The target is a fructose-specific EIIA component of the PTS system from Bacillota, or possibly one domain of it: MAMFTINNMNMNLEGHTQAEILVSLAELATSLNLVVDRDSLVKDYQEREQESTTGFGNGIAIPHAKSNNVKTAAILFGRSTTDIEWQSLDGKPVNTFISLLVPANEGDVHLKLLAQLSRKLVHQDFVEILKRGDTREVLEIINQAIS

The starting binder is an antibody Fv: VH: DVQLQESGPSLVKPSQTLSLTCSVTGDSDTIGILSWIRKFPGNRLEYMGYVSSSGRTLYNPSLKSRISITRDTSKNQYYLDLNSVTTEDTATYYCANLFNDYWGQGTLVTVSA VL: DIVLTQSPATLSVTPGNSVSLSCRASQSIEIRLHWYQQKSHESPRLLIKFAIVLESGIPSRFSGSGSGTDFTLSINSVETEDFGMYFCQQLHSKPYTFGGGTKLEIK

Predicted complex (target, then binder):
Amino acid sequence: MAMFTINNMNMNLEGHTQAEILVSLAELATSLNLVVDRDSLVKDYQEREQESTTGFGNGIAIPHAKSNNVKTAAILFGRSTTDIEWQSLDGKPVNTFISLLVPANEGDVHLKLLAQLSRKLVHQDFVEILKRGDTREVLEIINQAIS
Amino acid sequence: DVQLQESGPSLVKPSQTLSLTCSVTGDSDTIGILSWIRKFPGNRLEYMGYVSSSGRTLYNPSLKSRISITRDTSKNQYYLDLNSVTTEDTATYYCANLFNDYWGQGTLVTVSA
Amino acid sequence: DIVLTQSPATLSVTPGNSVSLSCRASQSIEIRLHWYQQKSHESPRLLIKFAIVLESGIPSRFSGSGSGTDFTLSINSVETEDFGMYFCQQLHSKPYTFGGGTKLEIK
């Protein structure tokens, strides 16, 4: 089963705050039957954010959860319509989201995906496609990054 | 292109407040977070804290509320205040933007009676 | 606070030989580990970010590996300008602590 498809994308995420964006991502995950329930995933996201920011820099956040609430490993992609405060290490807001969801017993998959994405996210040409590319372009470069 | 430079006293007496300034020149819009780091004798580095472009701060708990990091947006300057210093605060102090790898040259501050 | 333990504390090497420097975290920091070089009388210089990504302008003889708790900085064919201090820093959990450093010196 593919981890990232066009159905895993929402180019117009609802929300103006971090909490609202995390709810919108959890709603997407729930509609795809990836998680036990929305509210449990929101709690998982918030617990991870309290550990440290998932703001990567350059307008990108990577909200992620490794949890028993996740049924199947998957990646979600989203863009917000406004800039959202995420406490990123570069001190700037975010508007583009790559979310990693991994079952609790798949820690090796989790670290592998984070490493693969982080390697690409430091490159401006990759980031520009995530911010401005169409759904096909985003699908291609994310699947290439995790292959 | 951004340059950072620390300035302030090189000698401070115990129990006083150590106050340092970090001046930013060049394209200051790239500074989203300004951090303070110090290097002790013996080459140990300590992350002290930061202030963000929105004014949010983070402080190392080991400094027990002795630390304050602030900014003056009109002057492109950032400030470190460390209260109630002891000889153990003797170190070279750096201001830095760690994300873009900009560092000041460092300033040695000696705390001595 | 997350403790980063660097080993060895001092590493003596003849130029031309290769070395590996270790950084171990007290708990998982995922991939949020940076490596810095600091030469005498200079400010730290970023070499590797996110455990594996070589910073622009850094020679390709430097590389990083690891995830979770165990990380390695490798230098293939050490050159004379490589001698100095090497530090790891975690950016996973506040405060963003540094390791104790490894001194790379000429044998």

The site combines helical residues around Arg48 and Glu51 and from His110 to Val122, His64 on a strand, and loops at Ser52, Phe56 to Asn58 and Glu85 to Pro93. Target residues have no prefix, while H: and L: mark the binder's heavy and light chains, each numbered sequentially. Every structure and binding outcome here is computed rather than measured. Each trial builds on the best design so far, the incumbent, and is compared with it.

Is changing L:histidine 92 to lysine harmful or helpful to the complex?

Harmful, by prediction. In CDR-L3, the histidine hydrogen-bonds to Glu51. The lysine forms a salt bridge with Glu51, rests against Arg48 and adds a backbone hydrogen bond to Ser52. It also brings its positive charge close to that of Arg48, a repulsion that may outweigh those gains. The histidine stays.

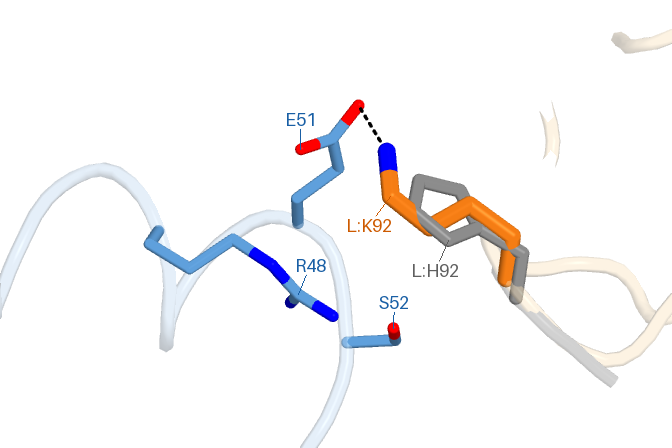
L:histidine 92 to lysine beside Arg48, Glu51 and Ser52, with the old side chain gray, the new one orange and target residues blue. These views use one predicted model apiece and draw its polar contacts as dashes; the text goes by what most predictions agree on, which may be fewer bonds.

Would changing L:leucine 91 to alanine hurt the binder's grip?

Yes, it is expected to weaken binding. This CDR-L3 leucine only grazes Leu89, and the variant cannot be placed reliably on the target, so contacts do not explain the loss. The leucine, which may help shape its own loop, is retained.

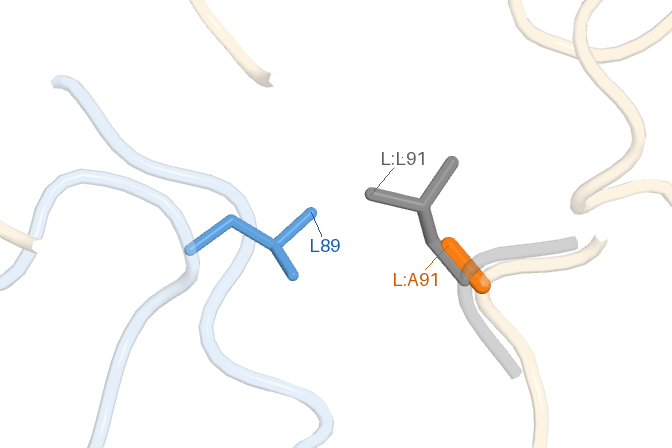
L:leucine 91 to alanine, shown with Leu89.

How would changing H:phenylalanine 99 to isoleucine, L:isoleucine 31 to tyrosine, L:leucine 91 to alanine and L:serine 93 to threonine affect engagement?

It greatly weakens predicted engagement, and the set is dropped. In the incumbent, H:Phe99 in CDR-H3 lies against Gly57, Asn58 and Asp90, and L:Ile31 in CDR-L1 meets the hydrophobic Leu114 and Ala115. L:Leu91 and L:Ser93 make only glancing contact. No dependable arrangement emerges for the variant. The alanine is already unfavourable alone, but the share of the other changes is unknown.

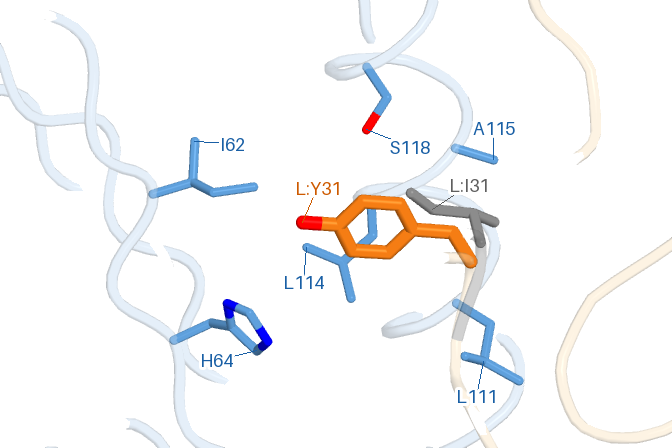
L:isoleucine 31 to tyrosine, shown with His64, Leu111, Leu114 and Ala115.

True or false: with L:phenylalanine 50 changed to leucine, the binder no longer binds as well as the incumbent.

False; it is predicted to bind about as well. The CDR-L2 phenylalanine touches Phe56 and Val122, while the smaller leucine keeps only Phe56. That hydrophobic contact appears sufficient in this design. With nothing gained, the phenylalanine remains.

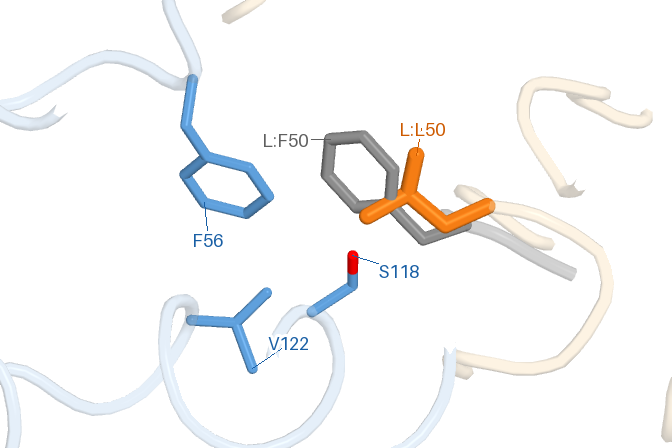
L:phenylalanine 50 to leucine, shown with Phe56, Ser118 and Val122.

Consider changing H:isoleucine 33 to tryptophan, L:arginine 32 to glutamine, L:valine 53 to aspartate and L:histidine 92 to serine. Does this raise, lower or preserve binding?

It lowers predicted binding sharply, so the incumbent stands. Beforehand, H:Ile33 in CDR-H1 covers Leu89, Asp90 and Gly91, L:Arg32 sits near Arg48, L:Val53 leans on Arg119 and Val122, and L:His92 bonds to Glu51. The variant's position is too uncertain to read new contacts. Tryptophan might crowd the target loop, and aspartate might suit Val122 poorly, but no single change can be blamed.

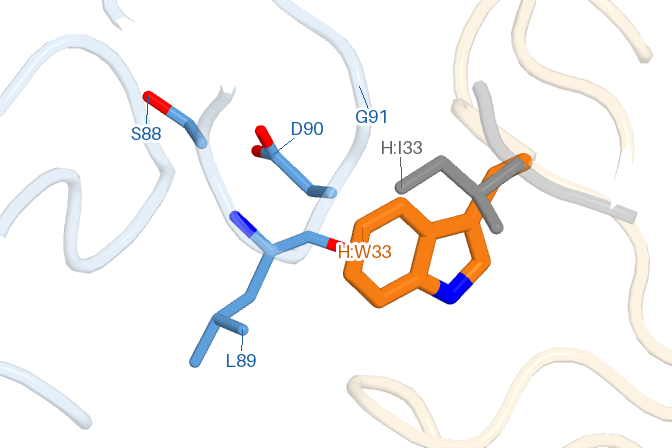
H:isoleucine 33 to tryptophan, shown with Ser88, Leu89, Asp90 and Gly91.

Is complex formation favoured or disfavoured by changing L:histidine 92 to phenylalanine?

Favoured in the prediction, and this becomes the incumbent. The hydrogen bond to Glu51 gives way to packing across Arg48, Glu51 and Ser52, with a backbone hydrogen bond to Ser52. Elsewhere, L:Phe50 now reaches Leu89. Lysine at position 92 touches the same residues and fares worse, which suggests that this patch is best covered without adding positive charge.

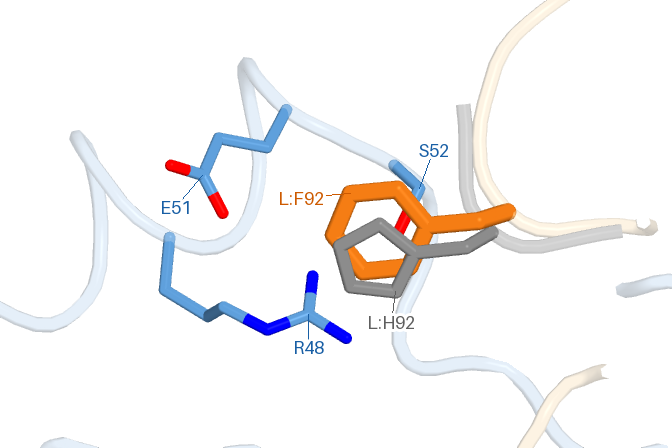
L:histidine 92 to phenylalanine, shown with Arg48, Glu51 and Ser52.

Is it harmful or helpful to change H:serine 53 to tyrosine, H:serine 54 to arginine, H:phenylalanine 99 to tyrosine and L:isoleucine 52 to serine?

Helpful, as modelled, and all four are carried forward. In CDR-H2, H:Tyr53 settles against Gly91 and Lys92, where serine only brushes Gly91, and H:Arg54 just reaches Glu85. H:Tyr99 keeps the ring's contacts with Gly57, Asn58, Leu89 and Asp90 and adds a hydrogen bond to Asn58. L:Ser52 trades packing on Ala115 for a faint touch on Arg119, and L:Phe50 loses Ser118. The tyrosines plausibly contribute, though neither is tested alone.

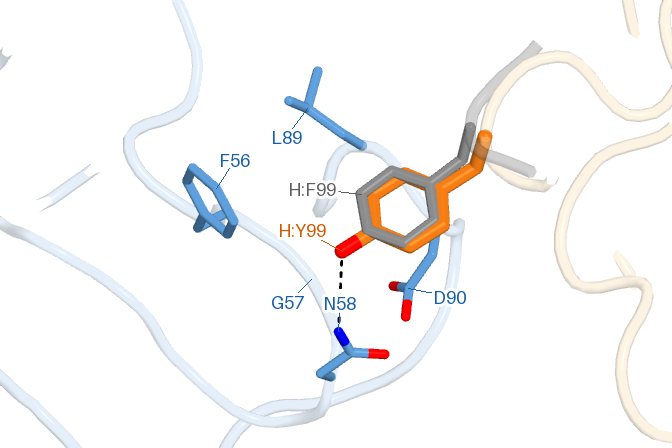
H:phenylalanine 99 to tyrosine, shown with Phe56, Gly57, Asn58, Leu89 and Asp90.

Would changing L:arginine 32 to leucine hurt the binder's grip?

No, it is predicted to improve it, and the leucine is adopted. The CDR-L1 arginine hydrogen-bonds to the backbone of Thr53 but lies close to the positive Arg48. Leucine gives up that bond and merely skims Leu89, so the gain probably comes from relieving repulsion.

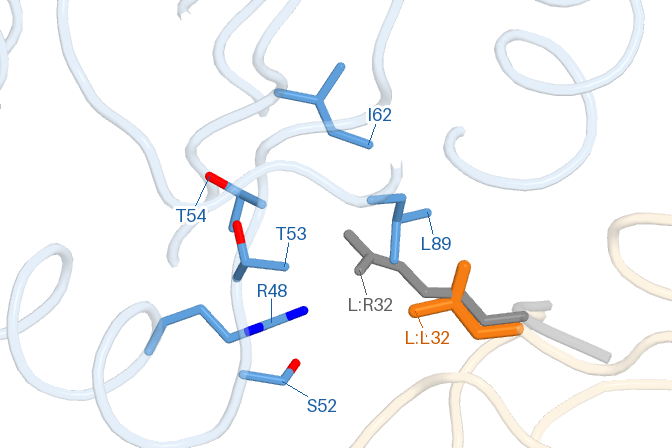
L:arginine 32 to leucine, shown with Arg48, Thr53 and Leu89.

How would changing H:isoleucine 33 to arginine affect engagement?

It weakens computed engagement, and the incumbent is unchanged. Isoleucine rests on Asp90 and Gly91. Arginine rests on Leu89 and Gly91 and hydrogen-bonds to the backbones of Gln87 and Ser88. These contacts do not readily explain the loss, although stripping water from a charged group can cost more than new bonds repay.

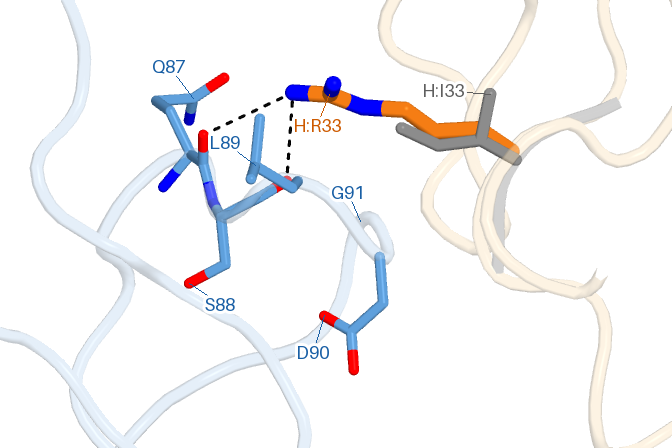
H:isoleucine 33 to arginine, shown with the loop from Gln87 to Gly91.

True or false: with L:lysine 94 changed to arginine, the binder no longer binds as well as the incumbent.

False; predicted binding is about the same. The CDR-L3 lysine has no lasting contact here, whereas arginine hydrogen-bonds to the backbone of Gln87. The extra bond brings no clear benefit, and lysine stays.

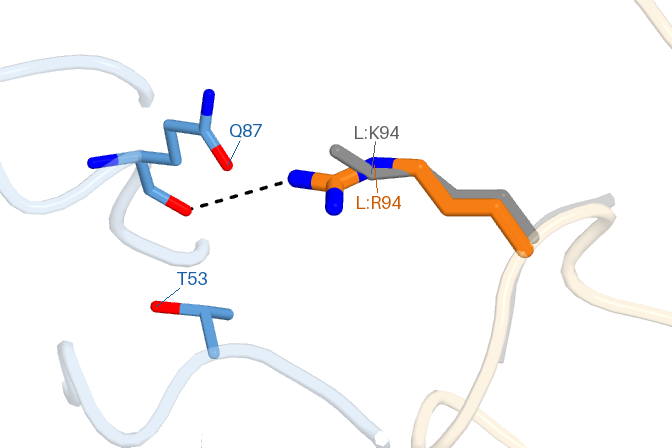
L:lysine 94 to arginine, shown with Thr53 and Gln87.

Consider changing L:phenylalanine 50 to leucine in the present incumbent. Does it raise, lower or preserve binding?

It lowers predicted binding greatly, so phenylalanine is kept. The ring now spans Phe56, Leu89, Ser118 and Val122, while leucine scarcely reaches Ser118. Although L:Leu32 picks up Phe56, L:Lys49 loses Val122 and L:Phe92 no longer lies against Arg48 or Ser52. A change tolerated in the starting design is costly here, probably because more of the interface has come to depend on the ring.

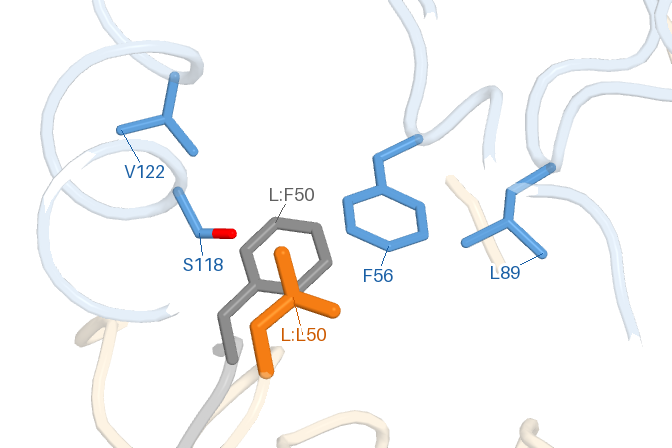
L:phenylalanine 50 to leucine, shown with Phe56, Leu89, Ser118 and Val122.

Is complex formation favoured or disfavoured by changing L:isoleucine 31 to valine?

Neither; it is predicted to be roughly unaffected. Isoleucine touches Leu114 and Ala115, and the shorter valine keeps only Ala115. This position seems to tolerate a small hydrophobic trim, but the incumbent retains isoleucine.

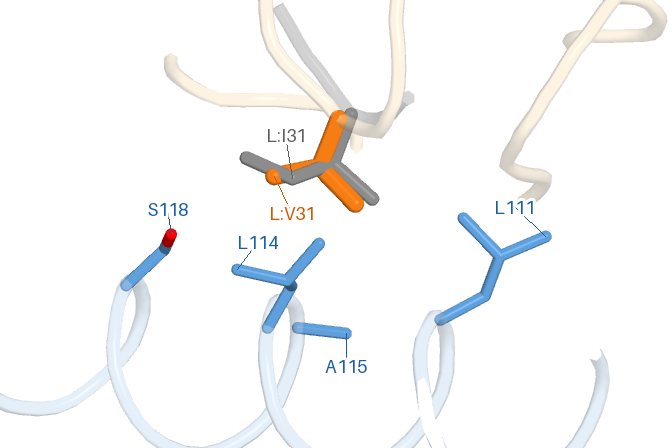
L:isoleucine 31 to valine, shown with Leu111, Leu114, Ala115 and Ser118.

Is it harmful or helpful to change H:isoleucine 33 to arginine, H:glycine 55 to aspartate, L:serine 93 to glycine and L:proline 95 to asparagine?

Helpful, by prediction, and all four enter the incumbent. H:Arg33 keeps Gly91, gives up Asp90 and hydrogen-bonds to the backbone of Ser88. The other new residues have no persistent target contact. The light touch of L:Ser93 on Glu51 disappears, and H:Tyr53 loses Lys92. Contacts leave the gain unexplained. Since the arginine alone is unfavourable, its companions evidently matter, perhaps through loop shape or charge balance.

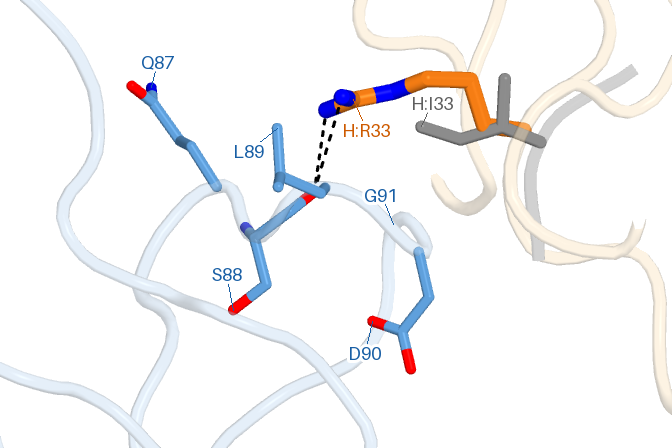
H:isoleucine 33 to arginine, shown with Gln87, Ser88, Leu89, Asp90 and Gly91.

Would changing H:arginine 33 to glycine, H:tyrosine 99 to leucine, L:lysine 49 to leucine and L:glycine 93 to lysine hurt the binder's grip?

Yes, predicted binding is far weaker, and none is kept. H:Gly33 loses the arginine's hold on Ser88 and Gly91. H:Leu99 retains Leu89 and Asp90 but loses the packing on Gly57 and Asn58 and the hydrogen bonds to Asn58 and the Phe56 backbone. In the framework, L:Leu49 loses the lysine's contact with Val122, while L:Lys93 in CDR-L3 only brushes Glu51 and Ser52. Elsewhere, H:Arg56 gains Gln87, but H:Asp29 loses its backbone hydrogen bond to Lys92 and L:Phe92 its packing on Ser52. The damage cannot be assigned to one change.

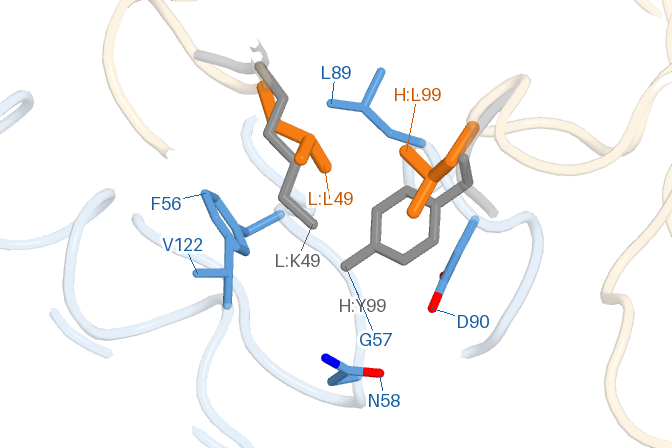
H:tyrosine 99 to leucine and L:lysine 49 to leucine, shown with Phe56, Gly57, Asn58, Leu89, Asp90 and Val122.

Which design comes out best?

The last incumbent, which has a confidently modelled interface and is predicted to bind far better than the start. Its new residues are H:Arg33, H:Tyr53, H:Arg54, H:Asp55, H:Tyr99, L:Leu32, L:Ser52, L:Phe92, L:Gly93 and L:Asn95.

Its sequence is: VH: DVQLQESGPSLVKPSQTLSLTCSVTGDSDTIGRLSWIRKFPGNRLEYMGYVSYRDRTLYNPSLKSRISITRDTSKNQYYLDLNSVTTEDTATYYCANLYNDYWGQGTLVTVSA VL: DIVLTQSPATLSVTPGNSVSLSCRASQSIEILLHWYQQKSHESPRLLIKFASVLESGIPSRFSGSGSGTDFTLSINSVETEDFGMYFCQQLFGKNYTFGGGTKLEIK

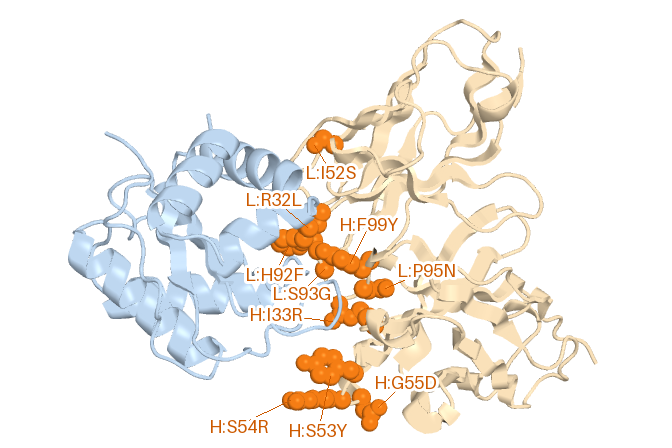
The whole final complex, with the target pale blue, the binder pale orange and side chains that differ from the start as orange spheres.

What does this target want from a binder?

The predictions favour an interface carried by aromatic rings: L:Phe50 against Phe56, Leu89, Ser118 and Val122, L:Phe92 across Arg48, Glu51 and Ser52, and H:Tyr99 bridging the Asn58 and Asp90 loops, though the evidence for the tyrosine comes only from grouped changes. They also favour uncharged leucine over arginine at L:32 and accept either isoleucine or valine at L:31. L:Glu30 pairs with Arg48 and hydrogen-bonds to His64 in both the starting and final designs, but is never varied. Arginine at H:33 is favoured only alongside other changes.

The predictions argue against positive charge near Arg48, against shrinking L:Leu91 to alanine, and against removing the L:Phe50 ring once it is broadly packed. They also caution against counting on an added hydrogen bond or salt bridge without considering its surroundings.